Nanobody edits against an HxlR-family transcriptional regulator from Thermoactinomycetaceae

Target sequence: MNRCICPKFEAAIEVLAKKWTGLIIRVLMEKTCRFRDIREQIPQMSERMLAERLKELESNGILVRNVYPETPVRVEYELTDKGRSIEPILDEIQHWAERHL

Starting nanobody, numbered sequentially along the chain: QVQLQESGGGLVQPGGSLRLSCAASGDNFRRYLMGWYRQAPGHQRELVAVKITPDGSFYTESVKGRFTISRDNARKMVYLQMNSLKPEDTAVYYCNAVDEKKQGYPSSDYLYWGQGTQVTVSS

Here is the predicted structure of the unmutated complex.
Amino acid sequence: MNRCICPKFEAAIEVLAKKWTGLIIRVLMEKTCRFRDIREQIPQMSERMLAERLKELESNGILVRNVYPETPVRVEYELTDKGRSIEPILDEIQHWAERHL
Amino acid sequence: QVQLQESGGGLVQPGGSLRLSCAASGDNFRRYLMGWYRQAPGHQRELVAVKITPDGSFYTESVKGRFTISRDNARKMVYLQMNSLKPEDTAVYYCNAVDEKKQGYPSSDYLYWGQGTQVTVSS
């Protein structure tokens, strides 16, 4: 059977299937976080890896990095509407995992 | 870790200009959010400007359009160009570095200040 891969599906997998991405999005679904808050929920993930994933997710419009003009400045991360729309996908992954893992 | 040293302060007449410099020493200069704060007698230290991204900066409202923050990562320098100075700009100006990845830990792990440089605008 010959089956074509849709370019949009391929693009989605290139973003969503990277290691740690699903876990980071899951953490941010619960609340807006500082960098440290995310690291504490996923302690096996290195600081460098988290920094890379946050940049990628921001560039893809899945989250935003908010910088607040306080003393000292405060930085937080939160999901965009686009990012929150990934929740049903993660829910199905969770459902599959409960059945097969 | 980063150590910060400001320079370029002084006495200037209203309408004048000054350029403040901040020399950073230490590794990983690119890692920090760099900014300028000021403290006038009897006031709390307040944010003046912070370099957010290579193309974006924040300025407190009272200095917007008059002050420009810039950074040179190769030279490990941060600058504050201050134009159209007013007596209300009189303060000690501090260079600041923040490691956002460490916010939420004790401040000694992520927050660094210079010793300050005095800017006085005569009235």

All structures and binding changes described here are computational predictions, not experimental observations.

Candidate 1. In the binder's CDR3, glycine 104 changes to methionine and tyrosine 105 to phenylalanine. Both original residues meet target Arg36, Gly104 through a backbone hydrogen bond and Tyr105 through packing. The modelled interface deteriorates sharply, and no reliable binding arrangement emerges. The loop may need glycine's small size or flexibility, although the edits are not separated.

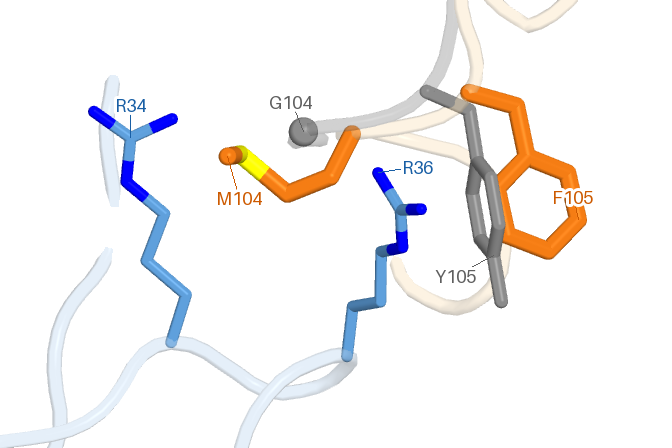
Glycine 104 to methionine and tyrosine 105 to phenylalanine near target Arg34 and Arg36, with old side chains gray, new ones orange and target residues blue. Only one of the repeated predictions is pictured each time, with dashes for its possible hydrogen bonds; the text counts only contacts that most of the models share.

Candidate 2. Binder glycine 104, whose backbone bonds to target Arg36, changes to threonine. The modelled interface deteriorates, and again the binder cannot be placed with confidence. Together with candidate 1, this suggests that the loop accommodates a larger residue here poorly.

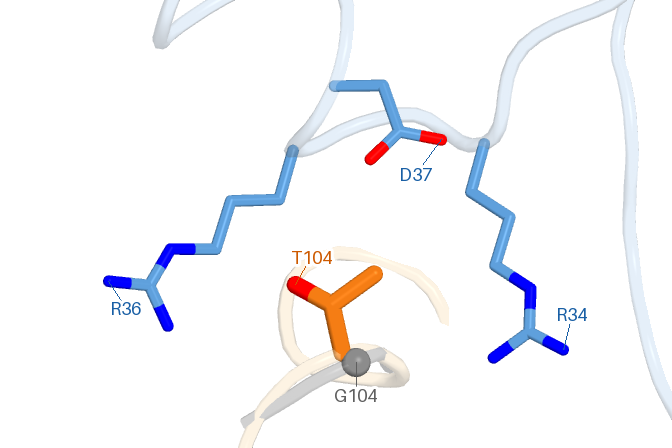
Glycine 104 to threonine, with target Arg34, Arg36 and Asp37.

Candidate 3. The CDR3 edits are valine 98 to isoleucine and tyrosine 105 to histidine. Val98 grazes target Pro72 and Val73, while Tyr105 rests against target Arg36. The result is a deterioration of the modelled interface. Ile98 packs against target Val73, but His105 has no lasting partner, and binder Tyr37 trades its bond to the target Glu70 backbone for contact with Pro72. These losses may outweigh the added packing.

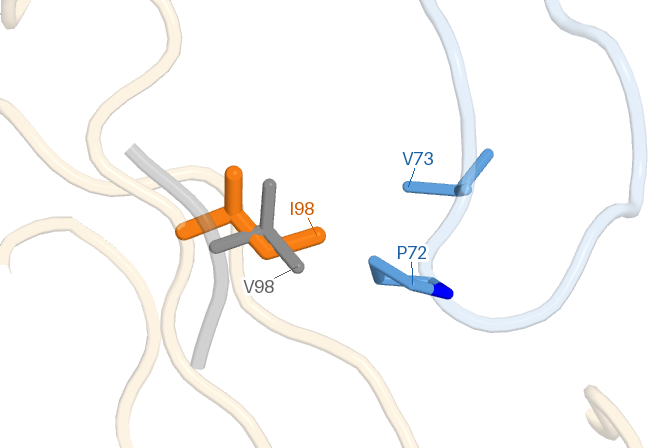
Valine 98 to isoleucine, beside target Pro72 and Val73.

Candidate 4. In CDR2, valine 50, which makes no persistent target contact, changes to alanine. The modelled interface is essentially unchanged, so the starting sequence remains the best design so far. Ala50 is likewise unengaged, which probably explains the tolerance. Elsewhere, new packing accompanies the loss of the bond from binder Gln103 to the target Val75 backbone.

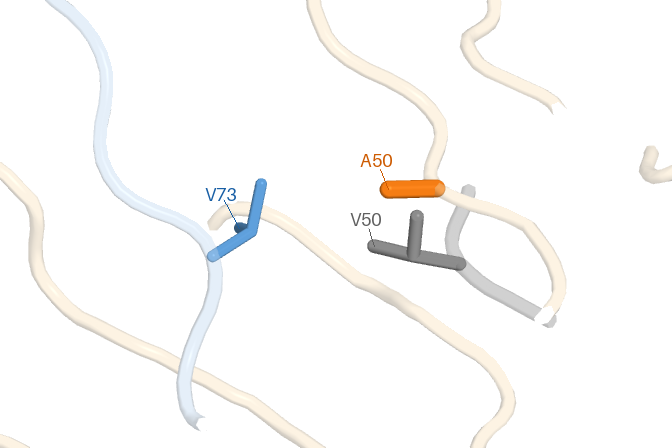
Valine 50 to alanine, with target Val73.

Candidate 5. Leucine 33 changes to threonine in CDR1, and isoleucine 52 to proline in CDR2. The original side chains lie against target Val73 and Val67, respectively. The modelled interface deteriorates severely, leaving no dependable pose. Threonine offers less nonpolar surface and proline may distort the backbone, so either edit could be responsible.

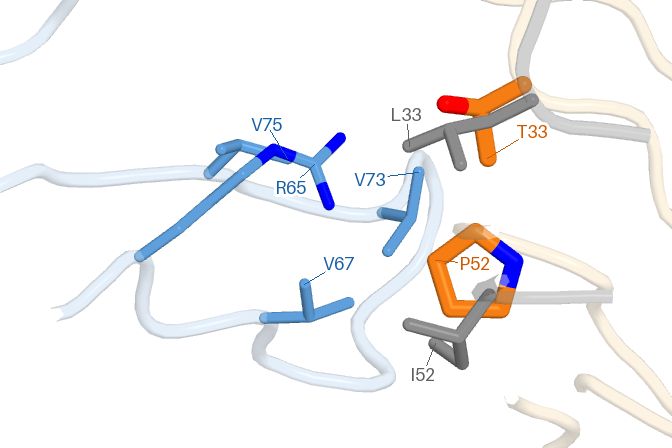
Leucine 33 to threonine and isoleucine 52 to proline, with target Arg65, Val67, Val73 and Val75.

Candidate 6. Phenylalanine 58 changes to asparagine in CDR2, and leucine 111 to alanine in CDR3. Phe58 contacts target Pro69, and Leu111 target Pro72. The modelled interface improves, and both edits are carried forward. Asn58 only brushes target Val67, while Ala111 stays on Pro72, now joined by binder Tyr110. Binder Gln103 gains packing with target Arg74 and Val75 but loses its bond to the Val73 backbone. Smaller side chains may let their neighbours settle closer, though neither edit can be credited alone.

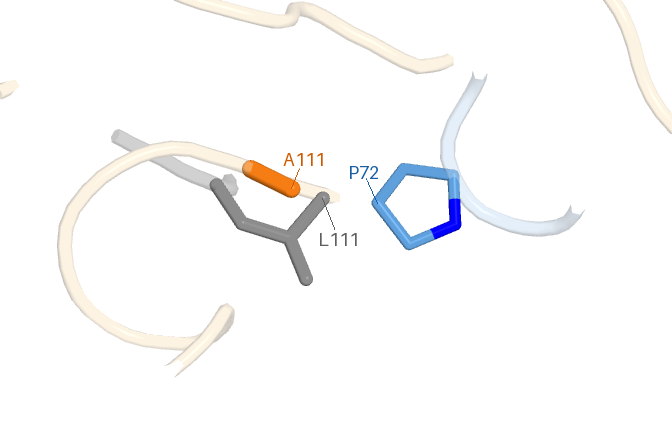
Leucine 111 to alanine, beside target Pro72.

Candidate 7. Serine 107, a CDR3 residue touching target Pro72, changes to glutamate. This improves the modelled interface, and the edit is kept. Glu107 retains the contact, and binder Val98 now also packs against that proline. A negative charge may suit this arginine-rich target surface, but no new salt bridge appears to support that explanation.

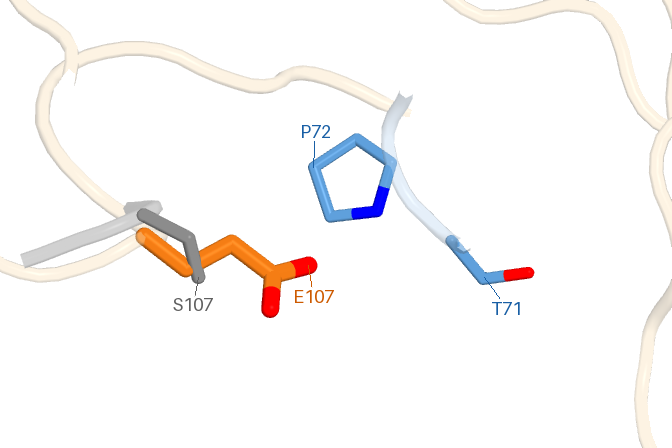
Serine 107 to glutamate, with target Thr71 and Pro72.

Candidate 8. The edits are glutamate 100 to tryptophan and glutamine 103 to leucine, both in CDR3. Glu100 forms a salt bridge with target Arg65 and a hydrogen bond with target Tyr77. Both residues touch target Val75, and Gln103 also bonds to its backbone. A large deterioration of the modelled interface follows, with no trustworthy placement of the binder. The likely cause is that the hydrophobic replacements cannot reproduce these polar links.

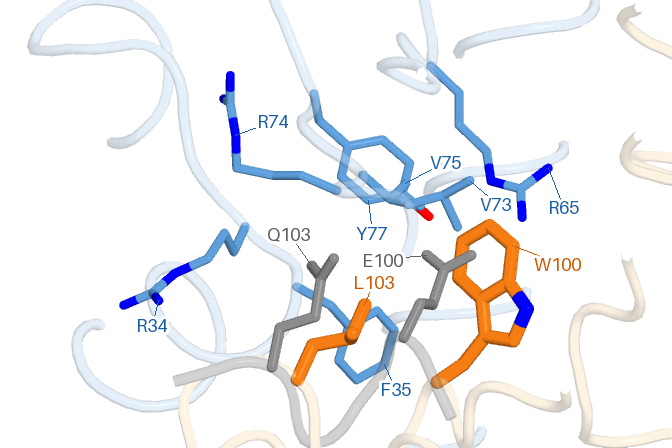
Glutamate 100 to tryptophan and glutamine 103 to leucine, laid onto the earlier design's pose, with target residues including Arg65, Val75 and Tyr77.

Candidate 9. In CDR3, tyrosine 110, which lies against target Pro72, changes to lysine. The modelled interface deteriorates markedly. Lys110 finds no stable contact, and binder Val98, Gln103 and Glu107 lose packing with target Val73, Val75 and Pro72, respectively. Aromatic rings pair well with proline, and this one probably also supports the surrounding loop.

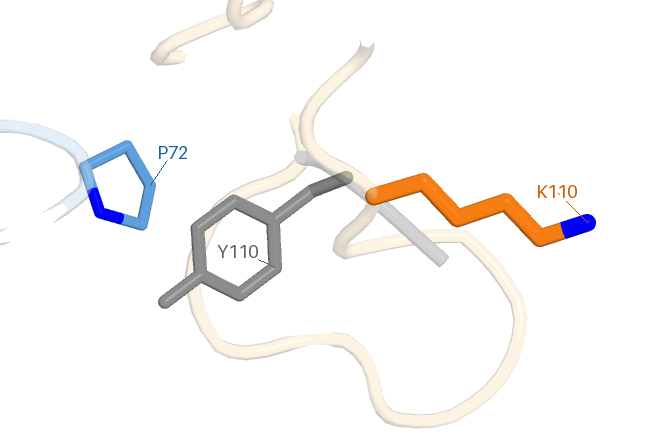
Tyrosine 110 to lysine, with target Pro72.

Candidate 10. Lysine 101, which extends from CDR3 along target Phe35 and Glu47, changes to arginine. The modelled interface holds about level, and the edit is not kept. Arg101 retains only the Phe35 contact, while binder Lys102 forms a salt bridge with target Glu47, plausibly compensating for the loss.

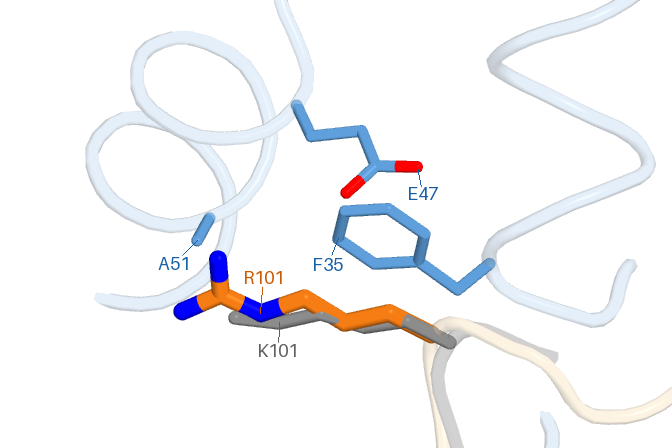
Lysine 101 to arginine, with target Phe35, Glu47 and Ala51.

Candidate 11. In CDR3, lysine 102 changes to glutamate and tyrosine 105 to lysine. In the best design so far, Lys102 has no regular partner and Tyr105 leans on target Arg36. The modelled interface improves, and both edits are retained. Glu102 forms a salt bridge with target Arg39, binder Lys101 gains one with target Glu47, and Lys105 still packs against Arg36. The new charge pairs may outweigh the loss of the binder's Gly104 backbone bond and two like-charge approaches, Glu102 to target Glu47 and Lys105 to target Arg36. Neither edit is tested alone.

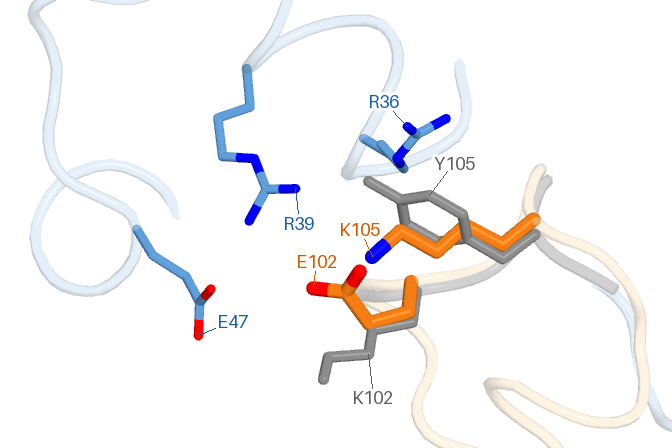
Lysine 102 to glutamate and tyrosine 105 to lysine, with target Arg36, Arg39 and Glu47.

Candidate 12. The binder edits are valine 50 to leucine and glutamate 102 to histidine. By this stage Val50 touches target Val73, and Glu102 pairs with target Arg39. The modelled interface deteriorates. Leu50 reaches target Val67 as well as Val73, but His102 only skims target Arg36 and Glu47. Binder Lys101 loses its salt bridge, and binder Ile52 its backbone bond to target Arg65. Lost charge pairing is a plausible cause, although the bulkier leucine may contribute.

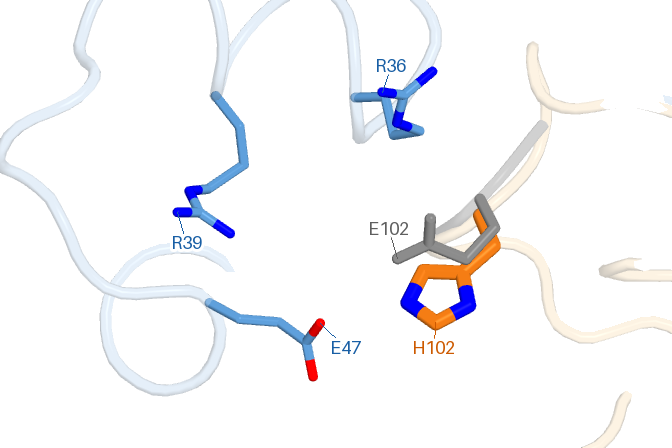
Glutamate 102 to histidine, with target Arg36, Arg39 and Glu47.

Candidate 13. In CDR3, lysine 105 changes to phenylalanine and tyrosine 110 to leucine. The outgoing residues contact target Arg36 and Pro72, respectively. Here the modelled interface deteriorates sharply. Phe105 scarcely reaches target Asp37, Leu110 makes no sustained contact, and binder Lys101 loses its salt bridge. As in candidate 9, binder Glu107 leaves target Pro72, suggesting that removal of the Tyr110 ring accounts for part of the decline.

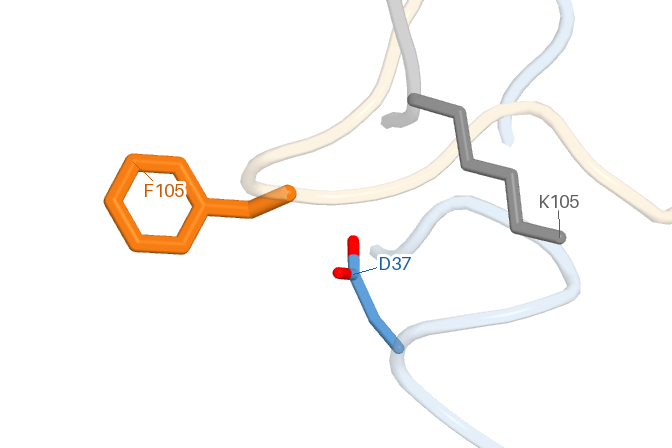
Lysine 105 to phenylalanine near target Asp37, with the old binder laid onto the new pose.

Candidate 14. Arginine 31 changes to leucine in CDR1, and glutamate 107 to lysine in CDR3. Arg31 forms a salt bridge with target Glu47, while Glu107 touches target Pro72. The modelled interface deteriorates greatly. Lys107 keeps the proline contact and bonds to the target Thr71 backbone, but Leu31 is disengaged, and binder Lys101 also loses its bridge to Glu47. Leaving that acid unpaired is probably costly, though the charge reversal at position 107 may matter too.

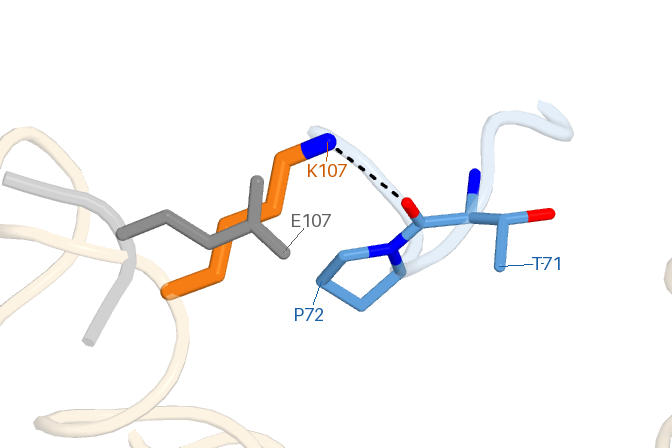
Glutamate 107 to lysine, with target Thr71 and Pro72.

Candidate 15. The binder edits are arginine 31 to tyrosine and isoleucine 52 to phenylalanine. Arg31 pairs with target Glu47, while Ile52 touches target Val67 and bonds through its backbone to target Arg65. The modelled interface again shows a large deterioration. Phe52 packs against Arg65 and Val67 without that bond, Tyr31 has no lasting contact, and the salt bridge from binder Lys101 disappears. The parallel with candidate 14 points to a need for positive charge at position 31, without isolating it.

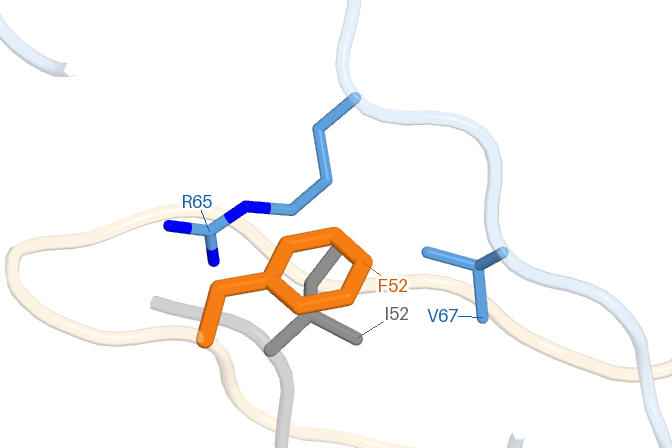
Isoleucine 52 to phenylalanine, with target Arg65 and Val67.

Candidate 16. Binder glutamate 102, the partner of target Arg39, changes to glycine. The modelled interface deteriorates severely. Gly102 makes only glancing contact with target Pro72, and the Arg39 bridge is gone. Binder Lys101 also loses its bridge to target Glu47, and binder Glu100 its packing against target Tyr77. This single edit suggests that Glu102 both pairs with the target and steadies CDR3, which glycine may loosen further.

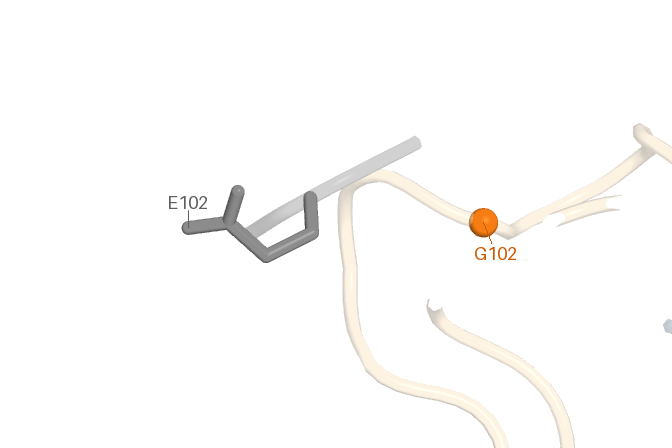
Glutamate 102 to glycine, with the old binder laid onto the new pose and no target residue near enough to be drawn.

Candidate 11 is the best design overall, with a confidently modelled interface that is greatly improved over the start. It carries phenylalanine 58 to asparagine, lysine 102 to glutamate, tyrosine 105 to lysine, serine 107 to glutamate and leucine 111 to alanine.

Final sequence: QVQLQESGGGLVQPGGSLRLSCAASGDNFRRYLMGWYRQAPGHQRELVAVKITPDGSNYTESVKGRFTISRDNARKMVYLQMNSLKPEDTAVYYCNAVDEKEQGKPESDYAYWGQGTQVTVSS

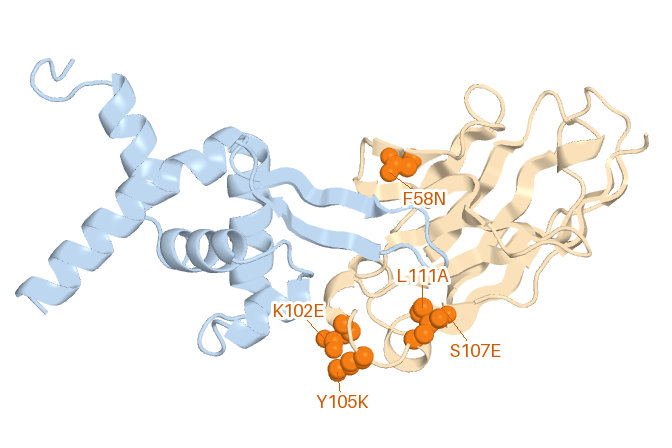
The final complex, with the target pale blue, the binder pale orange and side chains that differ from the start as orange spheres.

Against this target, the predictions favor a binder with specifically placed charges: acidic residues at 100 and 102 for target Arg65 and Arg39, and basic residues at 31 and 101 for target Glu47. Beside target Arg36, they favor glycine at binder position 104 and accept lysine at 105 despite the like charge.

They also favor close packing along the target stretch from Val67 to Val75. The binder's aliphatic Leu33, Leu47, Val50 and Ile52 cover target Val67, Pro69 and Val73, its framework residues Tyr37, Arg45 and Trp113 meet target Thr71, and its Tyr37 and Gln103 bond to the target backbone. Around target Pro72, the preferred binder has an aromatic ring at 110 and glutamate at 107, while alanine suffices at 111 when combined with asparagine at 58. The predictions argue against enlarging Gly104, removing the Tyr110 ring or replacing the salt-bridging residues at 31, 100 and 102 with uncharged ones, although the evidence for 31 and 100 comes only from paired edits.